# Shaping a minibinder for a DUF2281 protein

A tryptophan stands out on one helix of the target, a DUF2281 domain-containing protein from Pseudomonadota. It belongs to a binding site that mixes aromatic and small nonpolar side chains with charged and polar ones.

The target sequence: MNKENASKLWKIIQDAGDYLVGQLPDHPNHPKGRNPYAHVAICVKSKFNASYKDIPDDQLDDVIKYIEFLKENPS

The starting minibinder, 93 residues long: SNEELRQWKRILKDFVNYLNKLLETPDEDLDTEEAIQVLEVMEEMLDQMEEDLNEMGEVDEKLERLVRKYMRKASILIREVYRKIRRKIRRNQ

This is the structural model for those sequences.
């Protein structure tokens, strides 16, 4: 992903983390509590099989849509 | 911008709190696979913050120093959590 798009996506990840503060449910797999910023980054990395910086530029809109899904479906 | 740095301060405080919780977790309760995933993304985020900060224009000097202090603290704690994970792996061998 080019530098401009990576910086845009980085900001979107930060804002999604802010939004999710206090909204991620407790889960047996997360007994120590949740980190919303790490949660978003891990989910994106898992879904797209790459660090956000390494996702192709033509997938930027898909990543943004997925992050909106994460915000609406805290798990 | 100063607004970005204030947001980073919140993120970094959350990182520090989470990392301290991992350090306080007894080894038998520590999920090493999950912890490694969190550490890797935290390192990527710290790297991105450093790159952005080097290119950032004028910002409040006191705020920048505070953000850099949190970035260093998070980096130190990440290394301590990795060290804890390595000790756990050796103990189980």
């Amino acid at each position: 992903m080019n530098k401009e798009n990576a910086s845009k996506l980085w900001k979107i990840i930060q804002d999604a983390g802010d939004y999710l503060v206090g909204q991620l449910p407790d889960h047996p797999n997360h007994p120590k509590g949740r980190n919303p910023y790490a949660h978003v980054a891990i989910c994106v990395k898992s879904k797209f099989n790459a660090s956000y910086k390494d996702i192709p530029d033509d997938q930027l809109d898909d990543v943004i849509k997925y992050i909106e899904f994460l915000k609406e479906n805290p798990s | 911008s100063n607004e970005e740095l204030r947001q980073w301060k919140r993120i970094l405080k959350d990182f520090v709190n989470y990392l301290n919780k991992l350090l306080e977790t007894p080894d038998e309760d520590l999920d090493t696979e999950e912890a490694i995933q969190v550490l890797e993304v935290m390192e990527e985020m710290l790297d991105q913050m450093e790159e952005d900060l080097n290119e950032m224009g004028e910002v409040d000097e006191k705020l920048e120093r505070l953000v850099r202090k949190y970035m260093r603290k998070a980096s130190i704690l990440i290394r301590e959590v990795y060290r804890k994970i390595r000790r756990k792996i050796r103990r189980n061998q």

The binder meets this site mainly through its first two helices. All structures here are computer models, and every effect on binding is predicted from them rather than measured. Each design makes one replacement in the reference, the best binder so far, which at first is the starting sequence.

1. What does Glu44→Gln do? In the binder's second helix, Glu44 forms a salt bridge with target Lys45 and a hydrogen bond with target Ser51. The replacement is expected to reduce affinity, so glutamate stays. Glutamine keeps the hydrogen bond but has no charge for the salt bridge, which suggests that the charge pairing matters here.

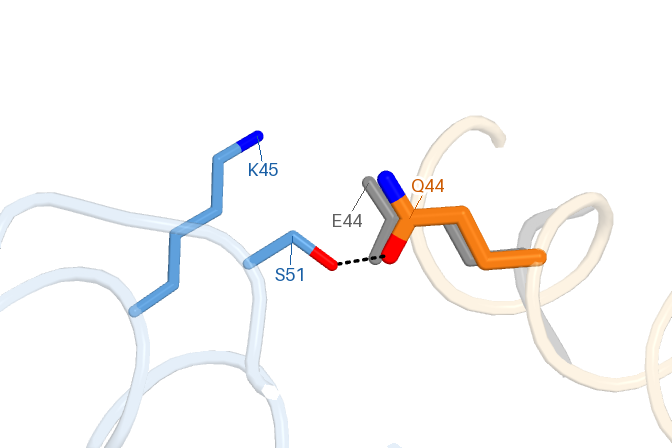
Glu44→Gln, with the old side chain in gray, the new one in orange, and target Lys45 and Ser51 in blue. Dashes in these pictures mark polar contacts in a single prediction; a bond that most other predictions lack is treated as absent in the text.

2. How does Glu34→Tyr fare? This second-helix glutamate hydrogen-bonds to His30 in a target loop. The design is expected to enhance affinity greatly and becomes the reference. Tyrosine rests against the target's His30 and Ile42, while binder Phe15 gains contact with target Tyr37. The broad ring probably buries surface between loop and helix that glutamate covers poorly.

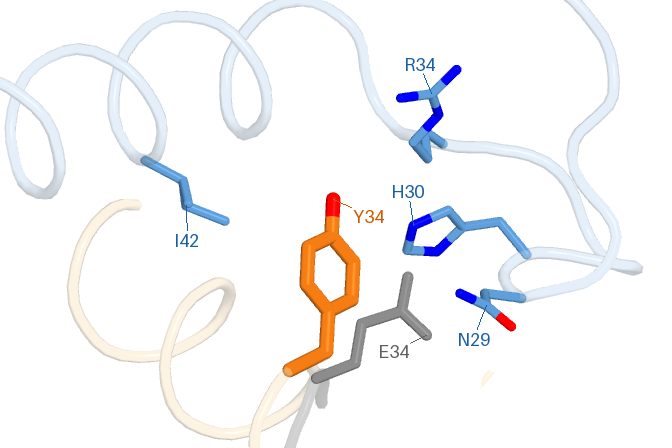
Glu34→Tyr among target Asn29, His30, Arg34 and Ile42.

3. What comes of Glu40→Ile? Binder Glu40, also in the second helix, makes its own salt bridge with target Lys45. Predicted affinity is about the same, and the reference stands. Isoleucine only grazes the lysine, so this bridge seems more dispensable than the one from binder Glu44.

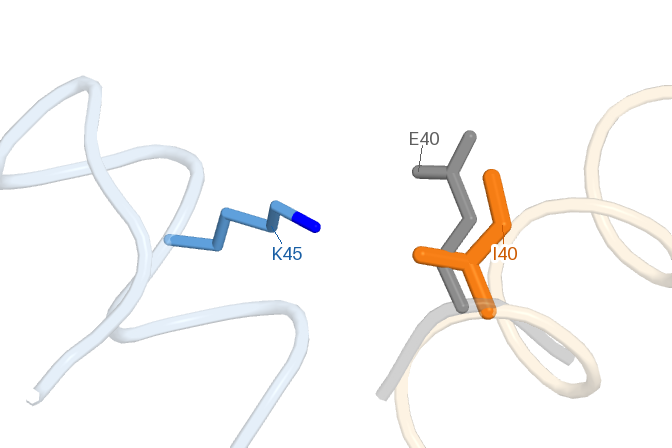
Glu40→Ile beside target Lys45.

4. What happens with Ile11→Lys? From the binder's first helix, Ile11 nestles against target Gln14 and Tyr37. Lysine is expected to reduce affinity sharply and is set aside. It touches the same residues and adds a salt bridge to target Asp18, but hydrogen bonds vanish from binder Gln7 to target Asp15 and Asp18, and from binder Trp8 to target Gln14. A long, charged chain likely fits poorly here and unsettles its neighbors.

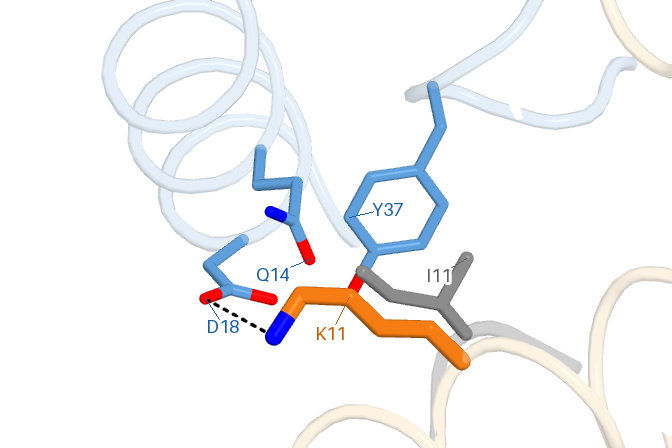
Ile11→Lys with target Gln14, Asp18 and Tyr37.

5. Does Leu53→Ile affect binding? Leu53, in the binder's second helix, has no lasting contact with the target. Affinity is expected to hold steady, and leucine remains. Isoleucine also stays clear of the target, which probably explains the indifference.

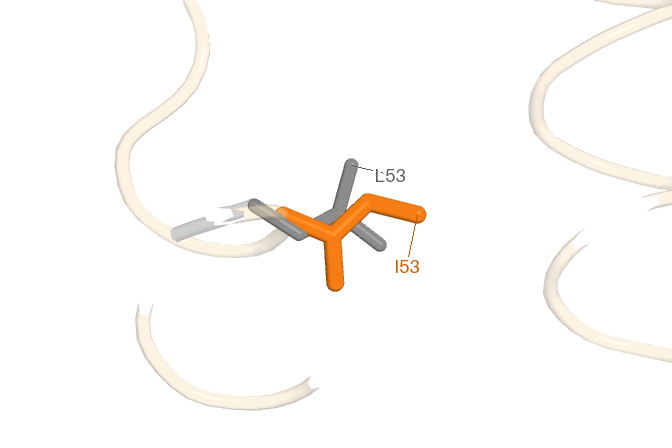
Leu53→Ile, with no target residue near enough to draw.

6. What is the effect of Glu40→Asp? This shortens the binder side chain that pairs with target Lys45. The prediction shows little change in affinity, so the reference keeps glutamate. Aspartate preserves the salt bridge, but since isoleucine does as well without it, the position appears simply tolerant.

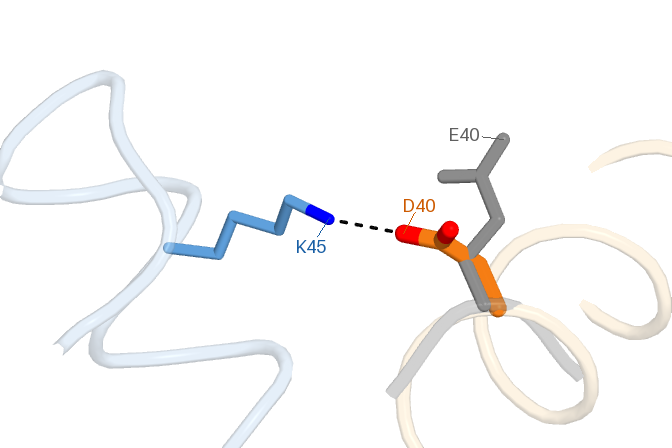
Glu40→Asp next to target Lys45.

7. Where does Glu4→Met lead? Glu4 lies early in the binder's first helix, without a stable partner on the target. Expected affinity stays level, and the replacement is dropped. Methionine finds no partner either, so its nonpolar surface presumably goes unused.

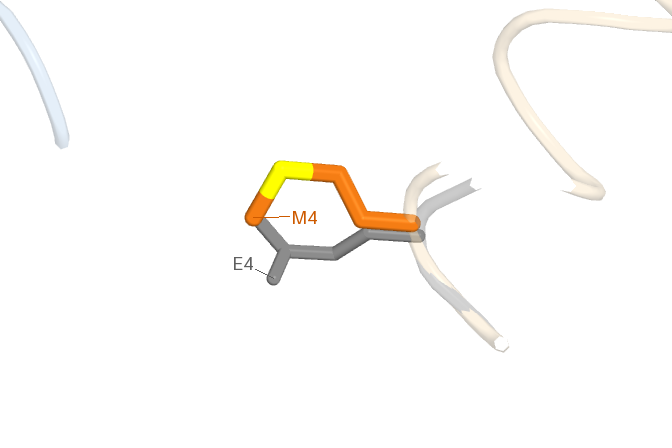
Glu4→Met, with no target residue within drawing range.

8. How does Trp8→Phe play out? The binder's first-helix tryptophan hydrogen-bonds to target Gln14. This replacement is expected to enhance affinity, and it joins Tyr34 in the new reference. Phenylalanine gives up the hydrogen bond and lies against target Trp10 and Gln14. The smaller ring may settle more snugly there, repaying the lost bond.

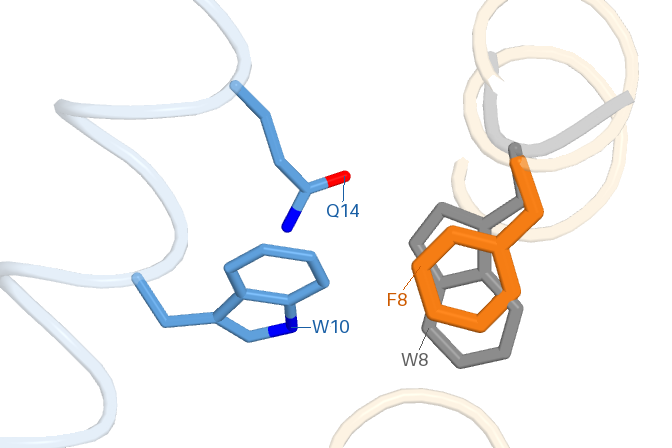
Trp8→Phe alongside target Trp10 and Gln14.

9. What does Glu55→Trp change? Late in the binder's second helix, Glu55 forms a salt bridge with target Lys3. No appreciable shift in affinity is expected, and the reference holds. Tryptophan loses the bridge and makes no consistent contact, suggesting that this outlying charge pair contributes little.

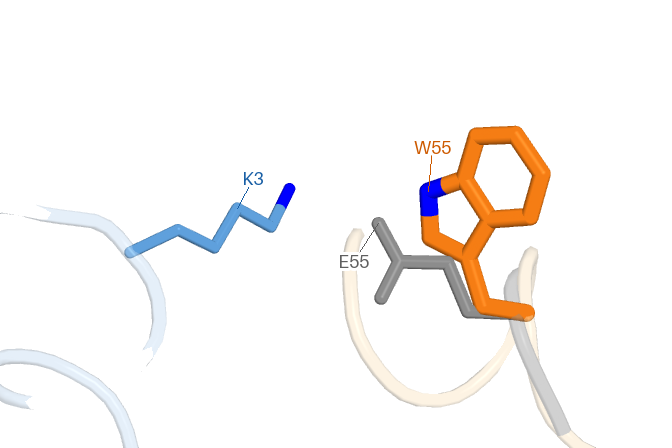
Glu55→Trp and target Lys3.

10. What follows from Met45→Phe? This second-helix methionine sits against target Trp10 and Tyr37. Computed affinity hardly moves, so methionine stays. The ring keeps those partners and reaches target Ile13 and Ala41, while binder Phe15 picks up target Asn35. However, binder Phe8 parts from target Gln14, and binder Met42 from target Asn35. The gains and losses may cancel.

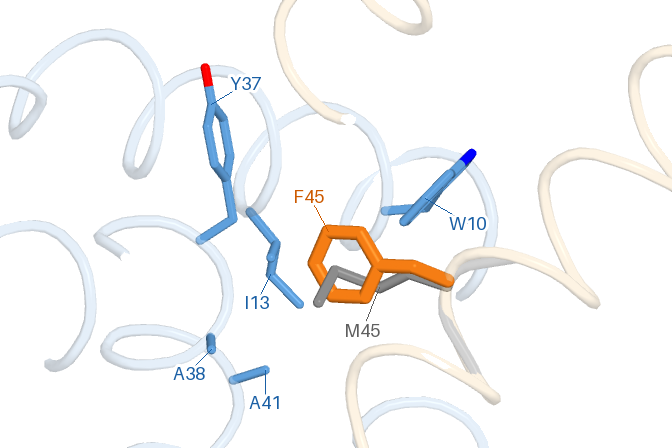
Met45→Phe amid target Trp10, Ile13, Tyr37, Ala38 and Ala41.

11. How does a charge reversal, Glu55→Arg, turn out? It puts a positive side chain where the binder's glutamate pairs with target Lys3. Affinity is expected to remain similar, and the reference is unchanged. Arginine has no persistent target contact, and can probably turn toward water to avoid the like charge.

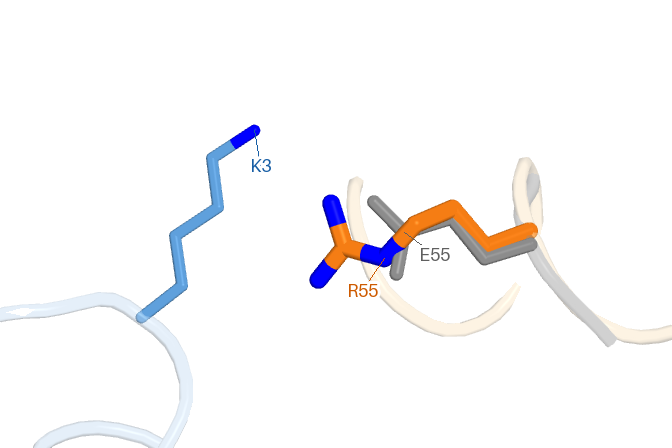
Glu55→Arg shown with target Lys3.

12. What does Val38→Asp bring? Val38, in the binder's second helix, fits against target Ala38 and Ile42. The design is expected to reduce affinity and is not kept. Aspartate only brushes those residues and target His30. Binder Tyr34 trades target Arg34 and Ile42 for Asn29, and target Asn35 loses its hydrogen bond to binder Asp14 while gaining contact with binder Phe15. The likely trouble is a charge facing a nonpolar patch that cannot replace its surrounding water.

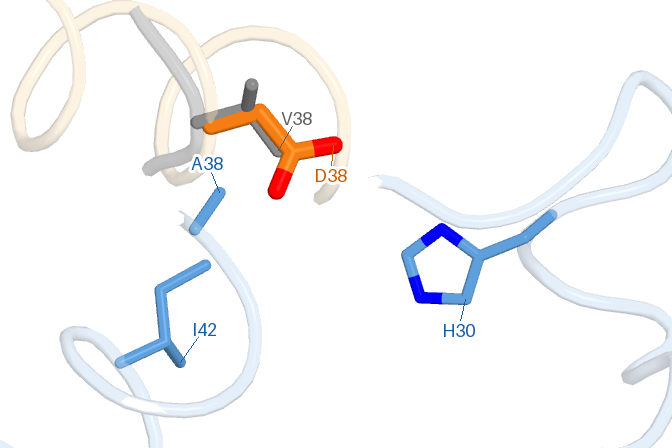
Val38→Asp near target His30, Ala38 and Ile42.

13. Does Asp14→Val make a difference? This first-helix aspartate has a backbone hydrogen bond with target Asn35 and leans on target Tyr37. Predicted affinity is essentially unaltered, so aspartate remains. Valine touches both residues without the bond, and binder Phe15 also reaches Asn35. That packing may offset the contacts lost by binder Tyr34, Met42 and Gln48 with target Arg34, Asn35 and Tyr52, respectively.

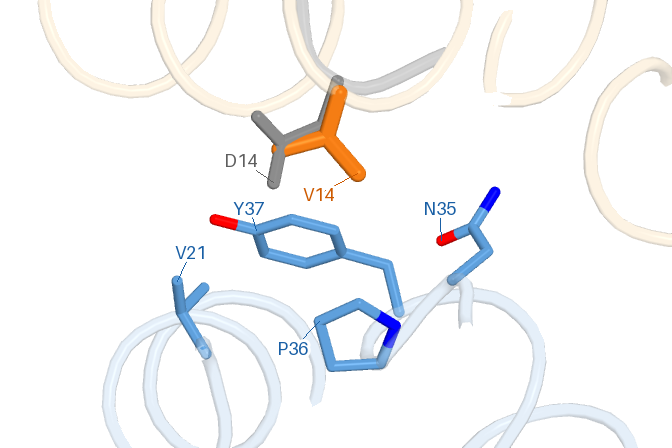
Asp14→Val with target Val21, Asn35, Pro36 and Tyr37.

14. What about Asp14→Ile? A slightly larger branched chain now replaces the aspartate beside target Asn35 and Tyr37. Expected affinity again matches the reference, which stays. Isoleucine makes much the same trades as valine, although binder Gln48 keeps its bond to target Tyr52. Polar bonding and nonpolar packing seem to serve about equally here.

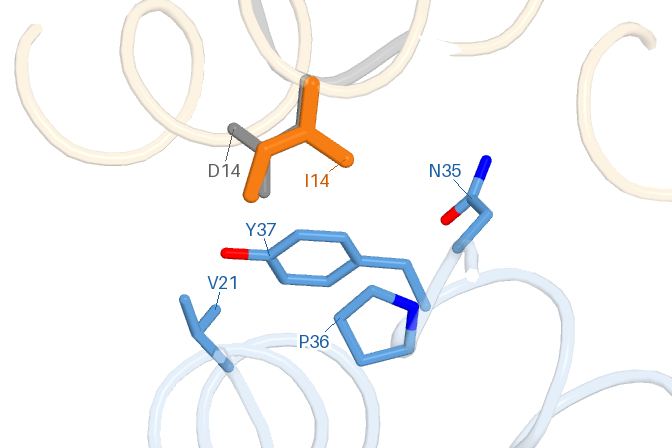
Asp14→Ile facing target Val21, Asn35, Pro36 and Tyr37.

15. How does the interface respond to Gln7→Thr? From the binder's first helix, Gln7 hydrogen-bonds to target Lys11, Asp15 and Asp18 and rests on target Gln14. The replacement is expected to leave affinity much as it is, and is not adopted. Threonine merely skims Gln14 and Asp18, and binder Phe8 loses touch with Gln14. The contacts alone do not explain why this costs so little.

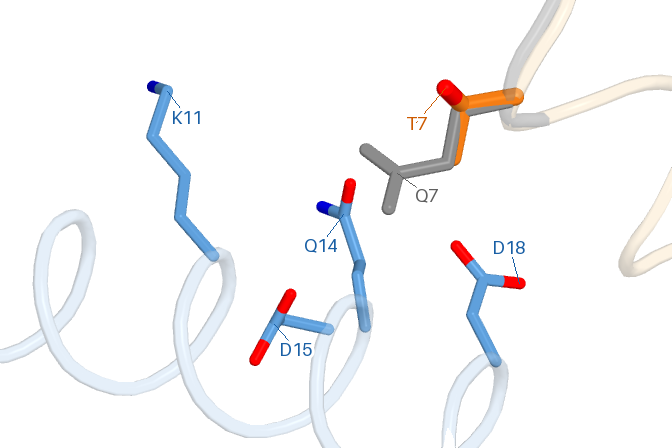
Gln7→Thr opposite target Lys11, Gln14, Asp15 and Asp18.

16. What results from Val41→Phe? This second-helix valine meets target Ala38, Ala41 and Ile42. Phenylalanine is expected to reduce affinity, so valine is retained. The ring keeps the alanines but exchanges Ile42 for target Tyr37. Although binder Glu44 gains contact with target Tyr52, binder Phe8, Tyr34 and Met42 all lose some packing. The extra bulk probably props the surfaces apart.

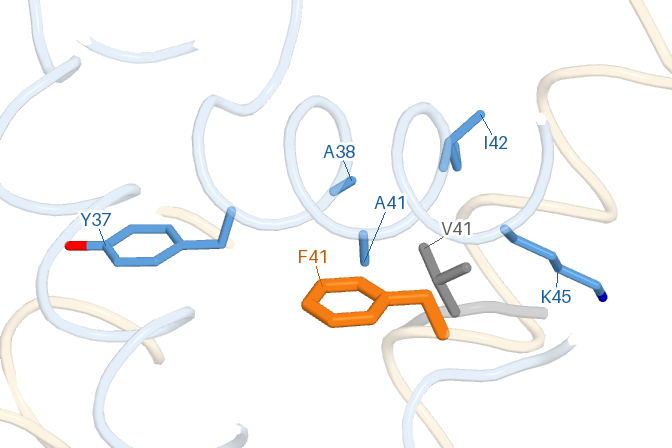
Val41→Phe among target Tyr37, Ala38, Ala41, Ile42 and Lys45.

17. Does Gln37→Asp shift the balance? Gln37, in the binder's second helix, lies against target Ile42. Modelled affinity is comparable, and the reference carries on. Aspartate still touches Ile42, while binder Phe15 slips off target Tyr37. This position may be open enough to water to accommodate a charge.

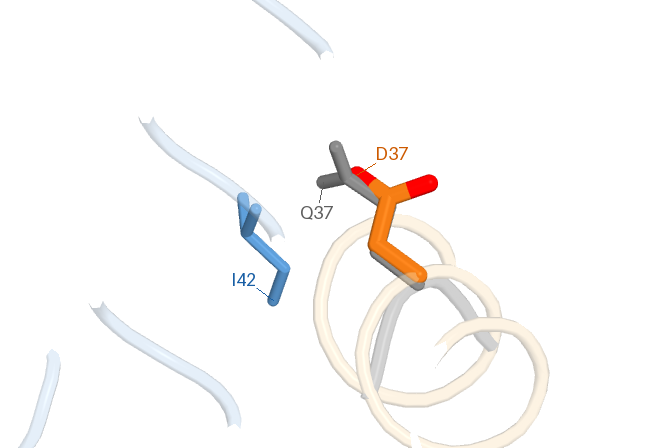
Gln37→Asp beside target Ile42.

18. How does Gln37→Met compare? Here a nonpolar chain replaces the glutamine that touches target Ile42. The expected effect on affinity is negligible, so glutamine stays. Methionine keeps that contact and adds no other, suggesting that the position has little preference about polarity.

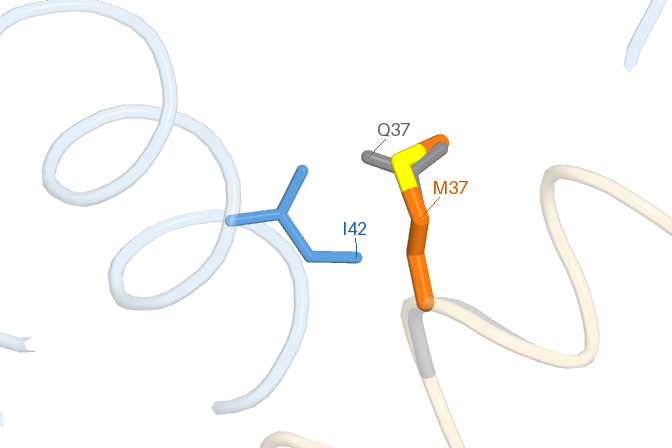
Gln37→Met next to target Ile42.

19. What does Ile11→Phe do? An aromatic ring replaces the first-helix isoleucine that sits against target Gln14 and Tyr37. It is expected to reduce affinity greatly, and isoleucine is kept. The ring retains both partners and adds target Trp10, while binder Phe15 moves from target Tyr37 to Asn35. These contacts hardly account for so large a drop, but together with the lysine result they point to a need for isoleucine's compact shape.

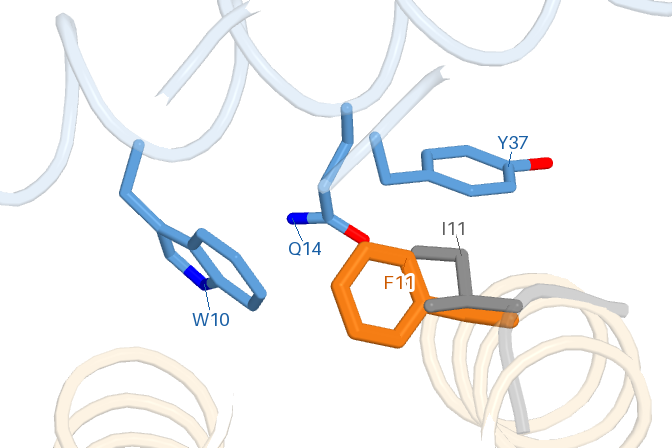
Ile11→Phe with target Trp10, Gln14 and Tyr37.

The best design overall carries Glu34→Tyr and Trp8→Phe. Its interface is modelled with confidence, and its predicted affinity is far above that of the starting binder.

Its sequence: SNEELRQFKRILKDFVNYLNKLLETPDEDLDTEYAIQVLEVMEEMLDQMEEDLNEMGEVDEKLERLVRKYMRKASILIREVYRKIRRKIRRNQ

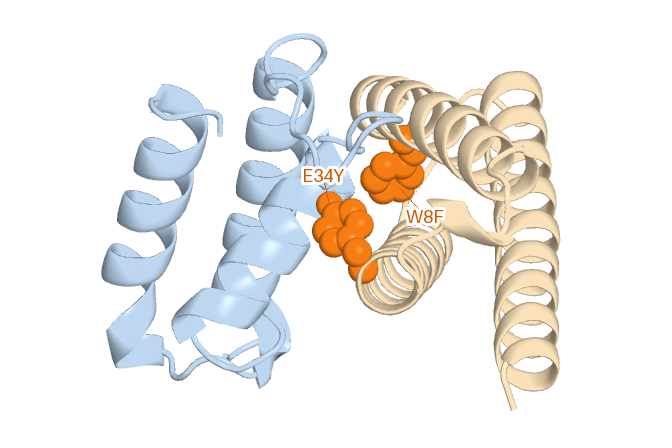
The final complex, with the target pale blue, the binder pale orange, and the side chains from Trp8→Phe and Glu34→Tyr as orange spheres.

For this target, the predictions favor aromatic rings in particular places: tyrosine at binder position 34, against the target's His30, Arg34 and Ile42, and phenylalanine at position 8, against its Trp10 and Gln14. They also favor compact, branched nonpolar residues, with binder Ile11 on target Gln14 and Tyr37, and binder Val38 and Val41 on the target patch of Ala38, Ala41 and Ile42. A negative charge is preferred at binder position 44, opposite target Lys45.

Binder positions 4, 7, 14, 37, 40, 45, 53 and 55 accept the replacements tried with little predicted gain or loss. The changes to avoid, according to the models, are long or bulky side chains at position 11, a large ring at 41, a negative charge at 38 and loss of the charge at 44.